Scientist: The target is a DUF5329 domain-containing protein from Gammaproteobacteria.

Target sequence: MFLRVIKNALLLPFVLALSTQVFAVQSDEIKHLLAYVEATDCQYERNGKHHNGSEALAHIRKKYDYYQDDIQSAEDFIKYAATKSNLSGKHYKVHCDNQKSIKSSDWLKAELSAFRKAQN

Starting nanobody, numbered sequentially: DVQLVESGGGLVQPGGSLRLSCAASGRLLSVAIMGWFRQAPGKEREFIGAIDLLEDITYYALSEKGRFTISRDNSKNTLYLQMNSLRPEDTAVYYCAATRFTAGMSEEYWKYWGQGTLVTVSS

Here is the predicted structure of the unmutated complex.
């Protein structure tokens, strides 16, 4: 009986510590992507209109705040806040230095991958 | 726990105009897209158009020929449908609908529905 109580008490703190560490990593990744959008010199296109980095951030943050309960990862953040218009179905795009445009989702996934590699 | 209430239906002569309203209340954080449908006697519900409240864009079905305009008043949580140059074939029950995520032209994409308001276009 005594050994059972000690085992259960030890498992609870370990599970809680793992959960908080995973949440902190996901939050740092989302914070990085938000800063990456704000700092861009590229033009962010949604629904045929072009925006600078600050305007893009304002919109992405509006969708992030709205869907916050559905977002548990950086991948969810990209999906719900920075991928496409839910009404028009048009994917958001990024235009950099007269290069071929790329989807916002691909642009942010590439940055997320680079960020994760730098954390090694 | 989102309520939608349409108003402004009634009898109107051909060539006339009518403005419908849809008041939204309740859990408004569950509503990102609002739209209008109609159902004529003996027909399925037909998509008219919608507005994305997060992107502030409007989309219309091609069948409207530019006679209908969707707008909103955020201070009142109200969606409008302005209908001009009305014809007898516009006679229908008009429905307000709303959804949190993806919208579409089919009614199955829409989670919340009003009870409808009847518009009759007749001499």
């Amino acid at each position: 009986m005594f050994l059972r109580v000690i085992k259960n008490a030890l498992l609870l703190p370990f599970v809680l510590a793992l959960s908080t560490q995973v949440f902190a990593v996901q939050s740092d990744e989302i914070k990085h992507l938000l800063a990456y959008v704000e700092a861009t010199d590229c033009q962010y296109e949604r629904n045929g209109k072009h925006h600078n980095g600050s305007e893009a951030l304002a919109h992405i943050r509006k969708k992030y705040d709205y869907y916050q309960d559905d977002i548990q990862s950086a991948e969810d953040f990209i999906k719900y806040a920075a991928t496409k218009s839910n009404l028009s179905g048009k994917h958001y795009k990024v235009h950099c230095d007269n290069q071929k445009s790329i989807k916002s989702s691909d642009w942010l996934k590439a940055e997320l991958s680079a960020f994760r590699k730098a954390q090694n | 726990d989102v309520q939608l209430v349409e108003s402004g239906g009634g009898l109107v002569q051909p060539g006339g105009s009518l403005r419908l309203s849809c008041a939204a209340s309740g859990r408004l954080l569950s509503v990102a897209i609002m739209g209008w449908f109609r159902q004529a006697p003996g027909k399925e519900r037909e998509f008219i158009g919608a507005i994305d409240l997060l992107e502030d864009i409007t989309y219309y079905a091609l069948s409207e020929k530019g006679r209908f305009t969707i707008s909103r008043d955020n201070s009142k949580n109200t969606l409008y449908l302005q209908m001009n140059s009305l014809r007898p074939e516009d006679t229908a029950v008009y429905y307000c609908a709303a959804t949190r995520f993806t919208a579409g032209m089919s009614e199955e994409y829409w989670k919340y529905w009003g009870q409808g308001t009847l518009v009759t276009v007749s001499s």

All structures and binding effects here are computed, not measured. What do the binder mutations L54Y and E55H do in the first trial?

Colleague: The variant ranks far lower than the start. Binder Leu54 lay against target Tyr66 and Tyr67, while binder Glu55 hydrogen-bonded to target Asn47, Ser85 and Tyr92. The variant has no reliable placement on the target, and neither mutation can be blamed alone.

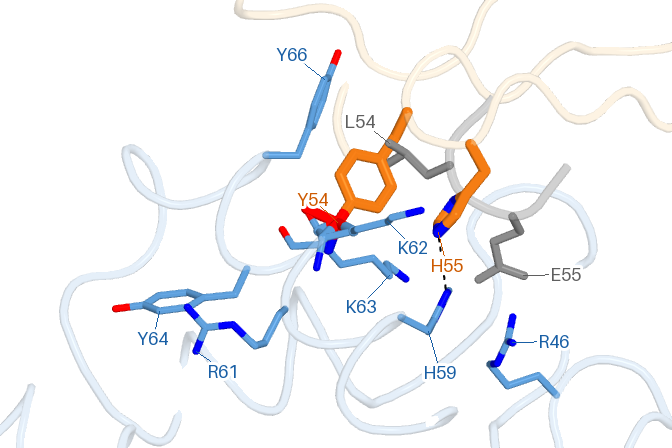
L54Y and E55H, with old side chains gray, new ones orange, and target residues including His59, Lys63 and Tyr66 blue. In every panel, a dashed line is a polar contact in that particular model; the text follows the consensus of the predictions, so the two can differ.

Scientist: What about F101L with A103M?

Colleague: Predicted affinity is about the same. In the binder's CDR3, Leu101 still meets target Tyr67 and Tyr80, though not Asp70, and Met103 finds no lasting partner. The start remains the working design.

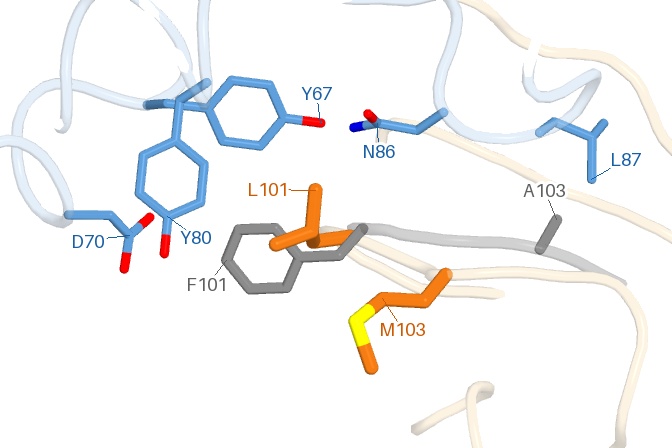
F101L and A103M near target Tyr67, Tyr80 and Asn86.

Scientist: And E55D on its own?

Colleague: It comes out far ahead in the prediction and enters the working design. Binder Asp55, in CDR2, keeps the hydrogen bonds to target Asn47, Ser85 and Tyr92 and adds one to His59, although the salt bridge to Lys63 is absent from this model. Nearby, binder Asp52 gains a hydrogen bond to the backbone of target Leu87. Aspartate carries the same charge on a shorter arm, which may let the loop settle closer.

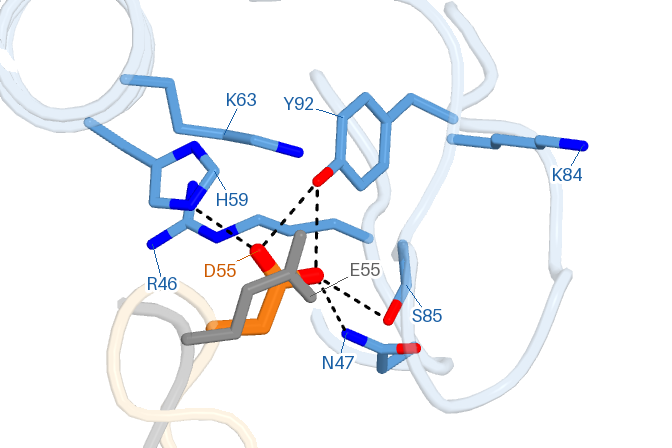
E55D among target Asn47, His59, Ser85 and Tyr92.

Scientist: How do D56Y and F101I fare?

Colleague: They are predicted to weaken binding greatly. Binder Tyr56 newly reaches target Lys62, and binder Ile101 retains target Tyr67 and Tyr80. However, binder Leu53 and Leu54 lose their backbone hydrogen bonds to that lysine, so the added contact may come at the expense of the loop's fit.

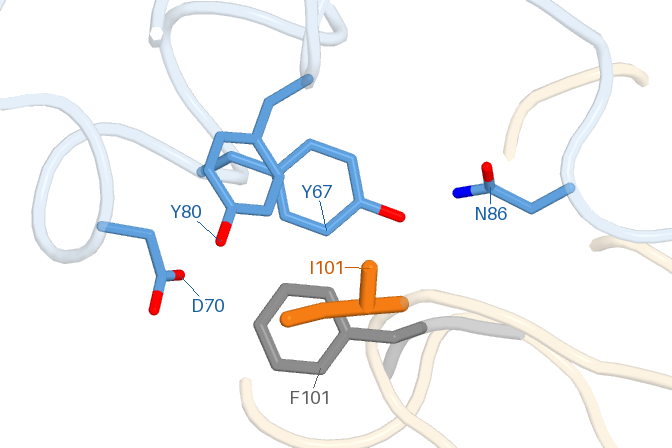
F101I beside target Tyr67, Tyr80 and Asn86.

Scientist: What happens with I51H and Y59V?

Colleague: This pair ranks higher, and both are carried forward. Binder position 51 only grazes target Leu87 before and after, and binder Val59 rests against it as the tyrosine did. Binder Asp52 even loses its hydrogen bond there, so the contacts don't explain the gain.

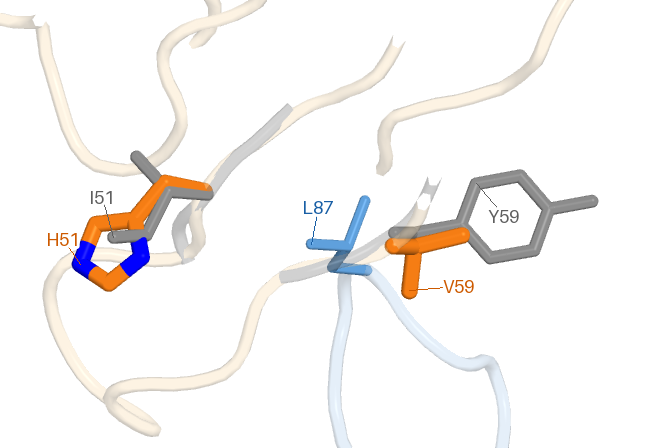
Y59V and I51H around target Leu87.

Scientist: Next, D55L with A103S?

Colleague: Predicted affinity is far lower, with no dependable binding pose. In the working design, binder Asp55 has its hydrogen bonds and now a salt bridge to target Lys63, while binder Ala103 bonds backbone to backbone with target Asn86. Leucine's side chain can make none of the aspartate's polar contacts, a likely cause, though the serine may contribute.

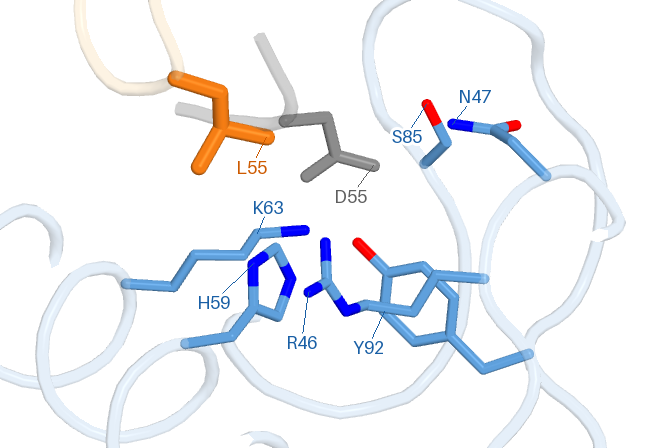
D55L amid target Asn47, His59, Lys63 and Ser85.

Scientist: What does I57P do?

Colleague: It is predicted to destabilize the complex severely. Binder Ile57 spanned target Asn47 and Leu87, whereas proline reaches only Asn47. Binder Asp55 also loses its hydrogen bond to that asparagine, suggesting that position 57 helps hold the aspartate in place.

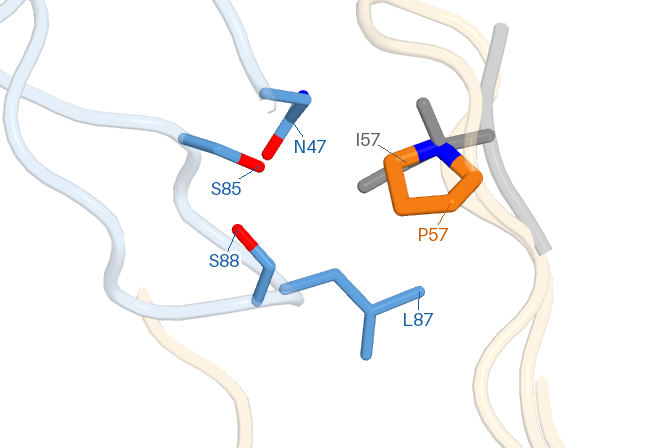
I57P near target Asn47 and Leu87.

Scientist: And I57G at the same position?

Colleague: That comes out far behind in the prediction. Glycine hardly brushes target Leu87, and the bond from binder Asp55 to target Asn47 disappears again. Since rigid proline and flexible glycine fare alike, the missing isoleucine side chain is probably what matters.

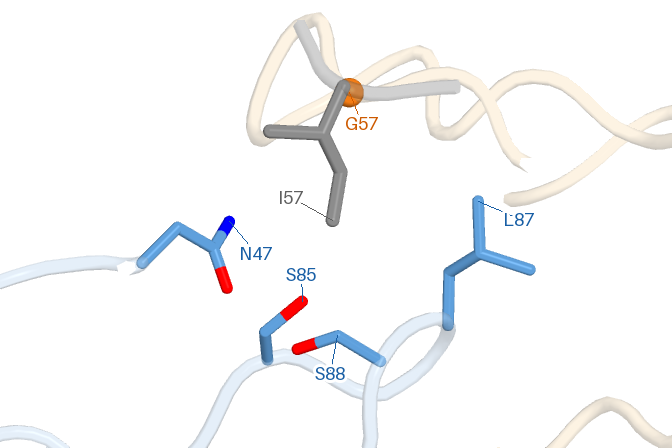
I57G with target Asn47, Ser85 and Leu87.

Scientist: How about A32I and R100V?

Colleague: Together they rank far lower. Binder Arg100 formed a salt bridge with target Asp70 and hydrogen bonds with Tyr66 and Tyr67, but valine makes only glancing contact. In the binder's CDR1, Ile32 still touches target Tyr66 without alanine's backbone hydrogen bond. Either loss could matter.

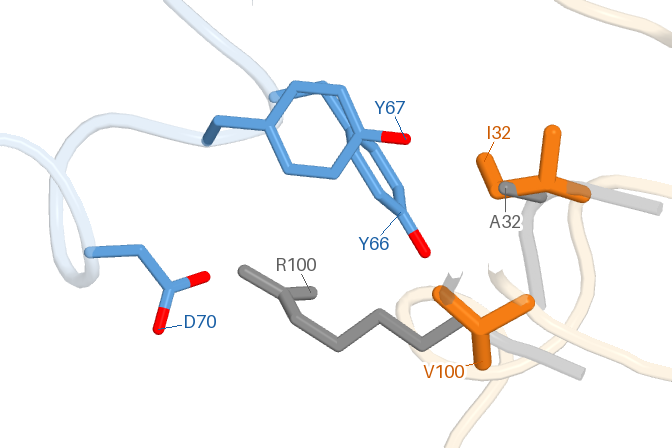
R100V and A32I facing target Tyr66, Tyr67 and Asp70.

Scientist: What comes of L29W with R100L?

Colleague: Binding is predicted to weaken sharply. Binder Leu100 keeps a backbone hydrogen bond to target Tyr67 but has no charge to pair with Asp70. Binder Trp29 gives up leucine's hold on target Tyr66, and binder Ala32 lets go too, so both CDR1 and CDR3 lose contacts.

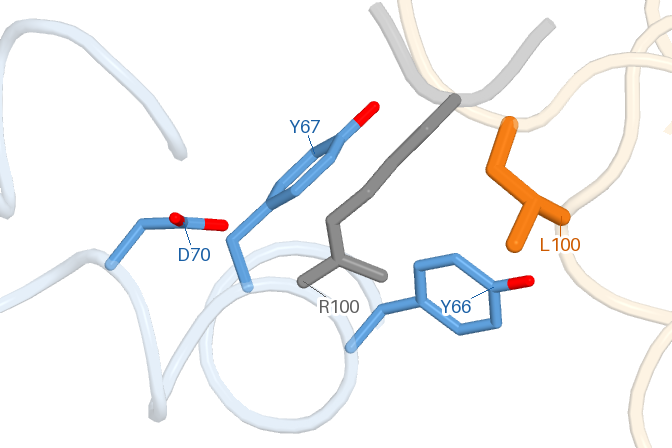
R100L beside target Tyr66, Tyr67 and Asp70.

Scientist: And D55K plus I57V?

Colleague: The variant ranks far lower and cannot be placed with confidence. Lysine puts a positive charge where binder Asp55 paired with target Lys63, so repulsion is plausible. Trimming binder Ile57 may add to the cost.

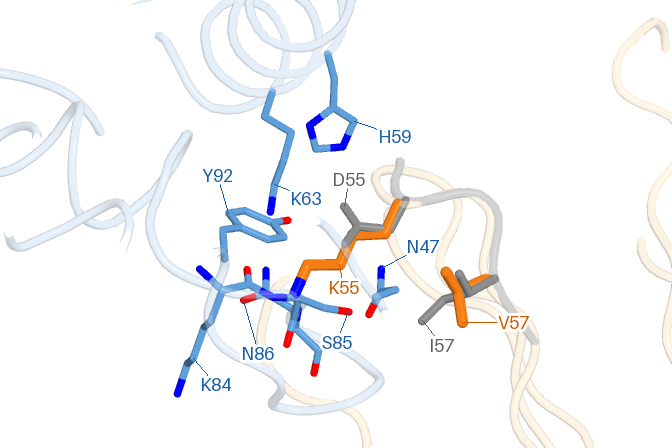
D55K and I57V laid onto the earlier design's pose, near target Asn47, His59 and Lys63.

Scientist: What about F101M alone?

Colleague: The ranking is essentially unchanged, so phenylalanine stays. Binder Met101 covers target Tyr67 and Tyr80 as before, adding contact with Asp70 and a backbone hydrogen bond to Asn86. An aromatic ring seems dispensable here, and extra contacts need not bring a gain.

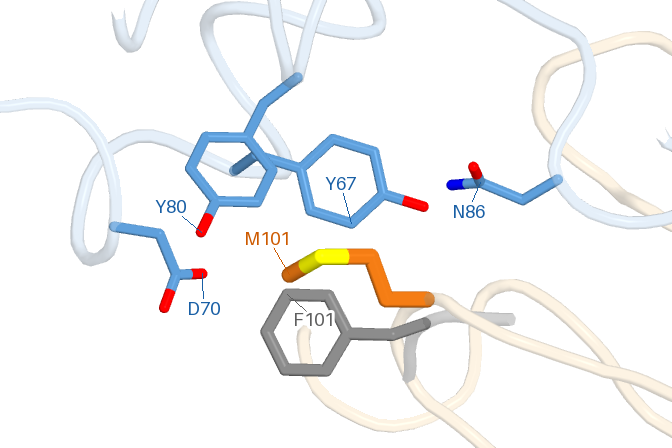
F101M against target Tyr67, Asp70 and Tyr80.

Scientist: How do L54K and A103R compare?

Colleague: They come out far behind in the prediction, with no trustworthy pose. Binder Leu54 nestled among target Lys62, Lys63, Tyr66 and Tyr67, and binder Ala103 sat against target Leu87. Long, positive side chains probably suit these spots poorly, especially beside the lysines, but the trial doesn't separate them.

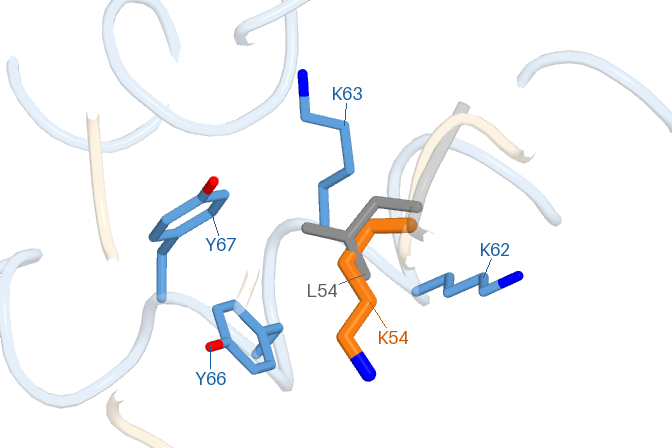
L54K among target Lys62, Lys63, Tyr66 and Tyr67.

Scientist: What is the result of D55W with T102S?

Colleague: Much lower predicted affinity. Binder Trp55 leans on target His59, Lys62 and Lys63 with none of the aspartate's hydrogen bonds, and CDR1 loses contacts with target Tyr66. Binder position 102 stays at the fringe, which makes the bulky tryptophan the likelier cause.

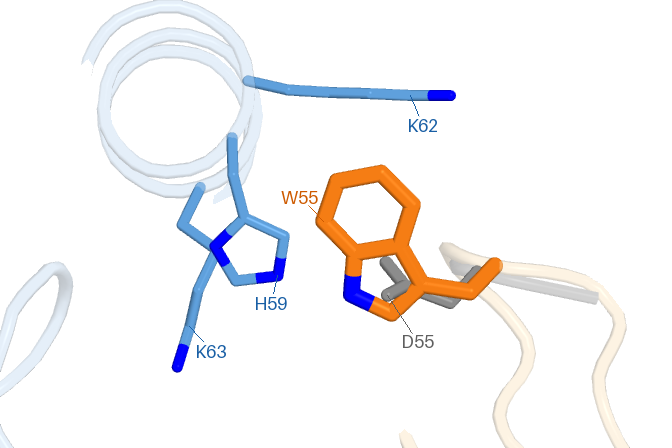
D55W near target His59, Lys62 and Lys63, with the old binder laid onto the new pose.

Scientist: And F101Y with T102E?

Colleague: These are predicted to strengthen binding, and both join the working design. Binder Tyr101 keeps the packing against target Tyr67 and Tyr80 and hydrogen-bonds to Asp70, presumably through its hydroxyl. Binder Glu102 forms a salt bridge with target Lys84, where threonine only skimmed Asn86. Either or both could account for the gain.

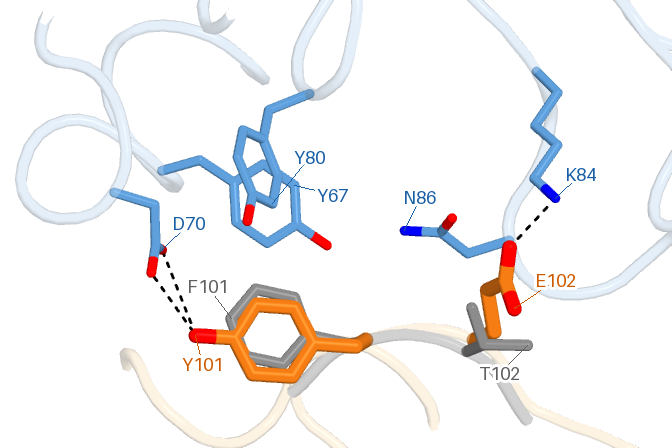
F101Y and T102E with target Tyr67, Asp70, Tyr80 and Lys84.

Scientist: What do A32M and I57Y do?

Colleague: The pair ranks lower. Binder Met32 lacks alanine's backbone hydrogen bond to target Tyr66, and binder Tyr57 keeps target Asn47 but trades Leu87 for Ser88. Binder Asp55 also loses its salt bridge, hinting that the added bulk shifts the fit.

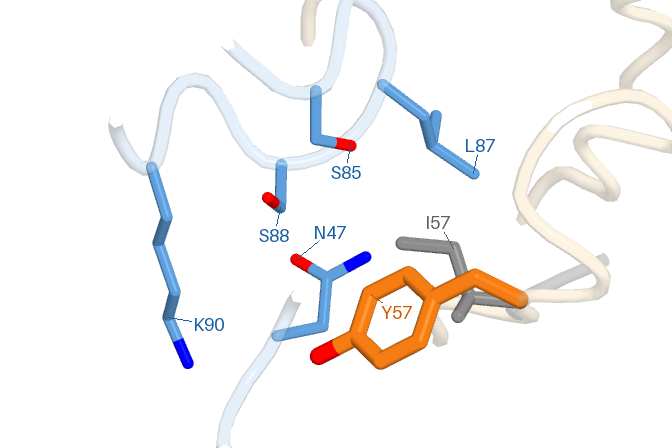
I57Y near target Asn47, Leu87 and Ser88.

Scientist: How about D52L and L54D?

Colleague: They are predicted to destabilize the complex greatly, and the binder sits differently. Binder Leu52 still meets target Leu87. Binder Asp54 gains a salt bridge to target Lys62 but gives up leucine's broad packing along that helix, which a charge pair apparently cannot replace.

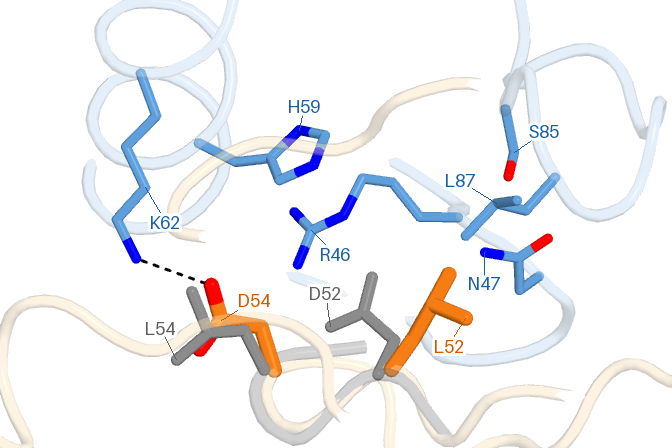
L54D and D52L near target Lys62 and Leu87, with the old binder laid onto the new pose.

Scientist: Which design ranks highest overall?

Colleague: The one carrying I51H, E55D, Y59V, F101Y and T102E. It ranks far higher than the start, with a confidently predicted interface.

Its sequence: DVQLVESGGGLVQPGGSLRLSCAASGRLLSVAIMGWFRQAPGKEREFIGAHDLLDDITVYALSEKGRFTISRDNSKNTLYLQMNSLRPEDTAVYYCAATRYEAGMSEEYWKYWGQGTLVTVSS

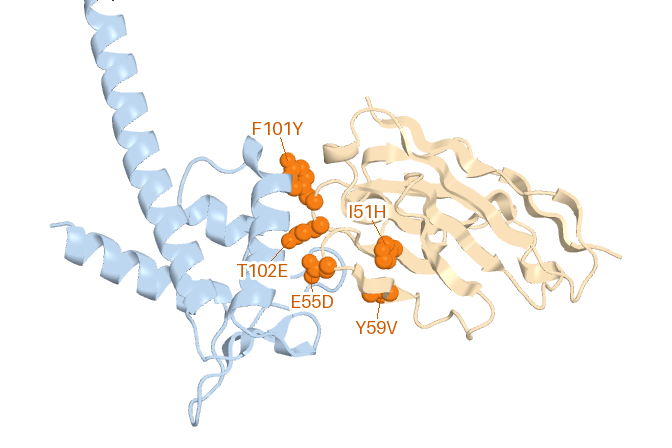
The whole final complex, with the target pale blue, the binder pale orange, and side chains that differ from the start as orange spheres.

Scientist: So what does this target want from a binder?

Colleague: In CDR2, the predictions favor a short acid at binder position 55, bonding to target Asn47, His59, Ser85 and Tyr92, and isoleucine at binder position 57, spanning target Asn47 and Leu87. Single mutations support both.

Paired mutations suggest the rest. The binder does best with leucine at 54 against the target helix, arginine at 100 for target Asp70, and its own Leu29 and small Ala32 holding target Tyr66. Binder position 101 accepts several hydrophobic side chains, with tyrosine favored alongside a glutamate at 102 that reaches target Lys84. Binder His51 and Val59 are favored together, for unclear reasons.

The predictions argue against bulky, nonpolar or positive replacements at binder position 55, charge at 54, proline or glycine at 57, and nonpolar residues at 100.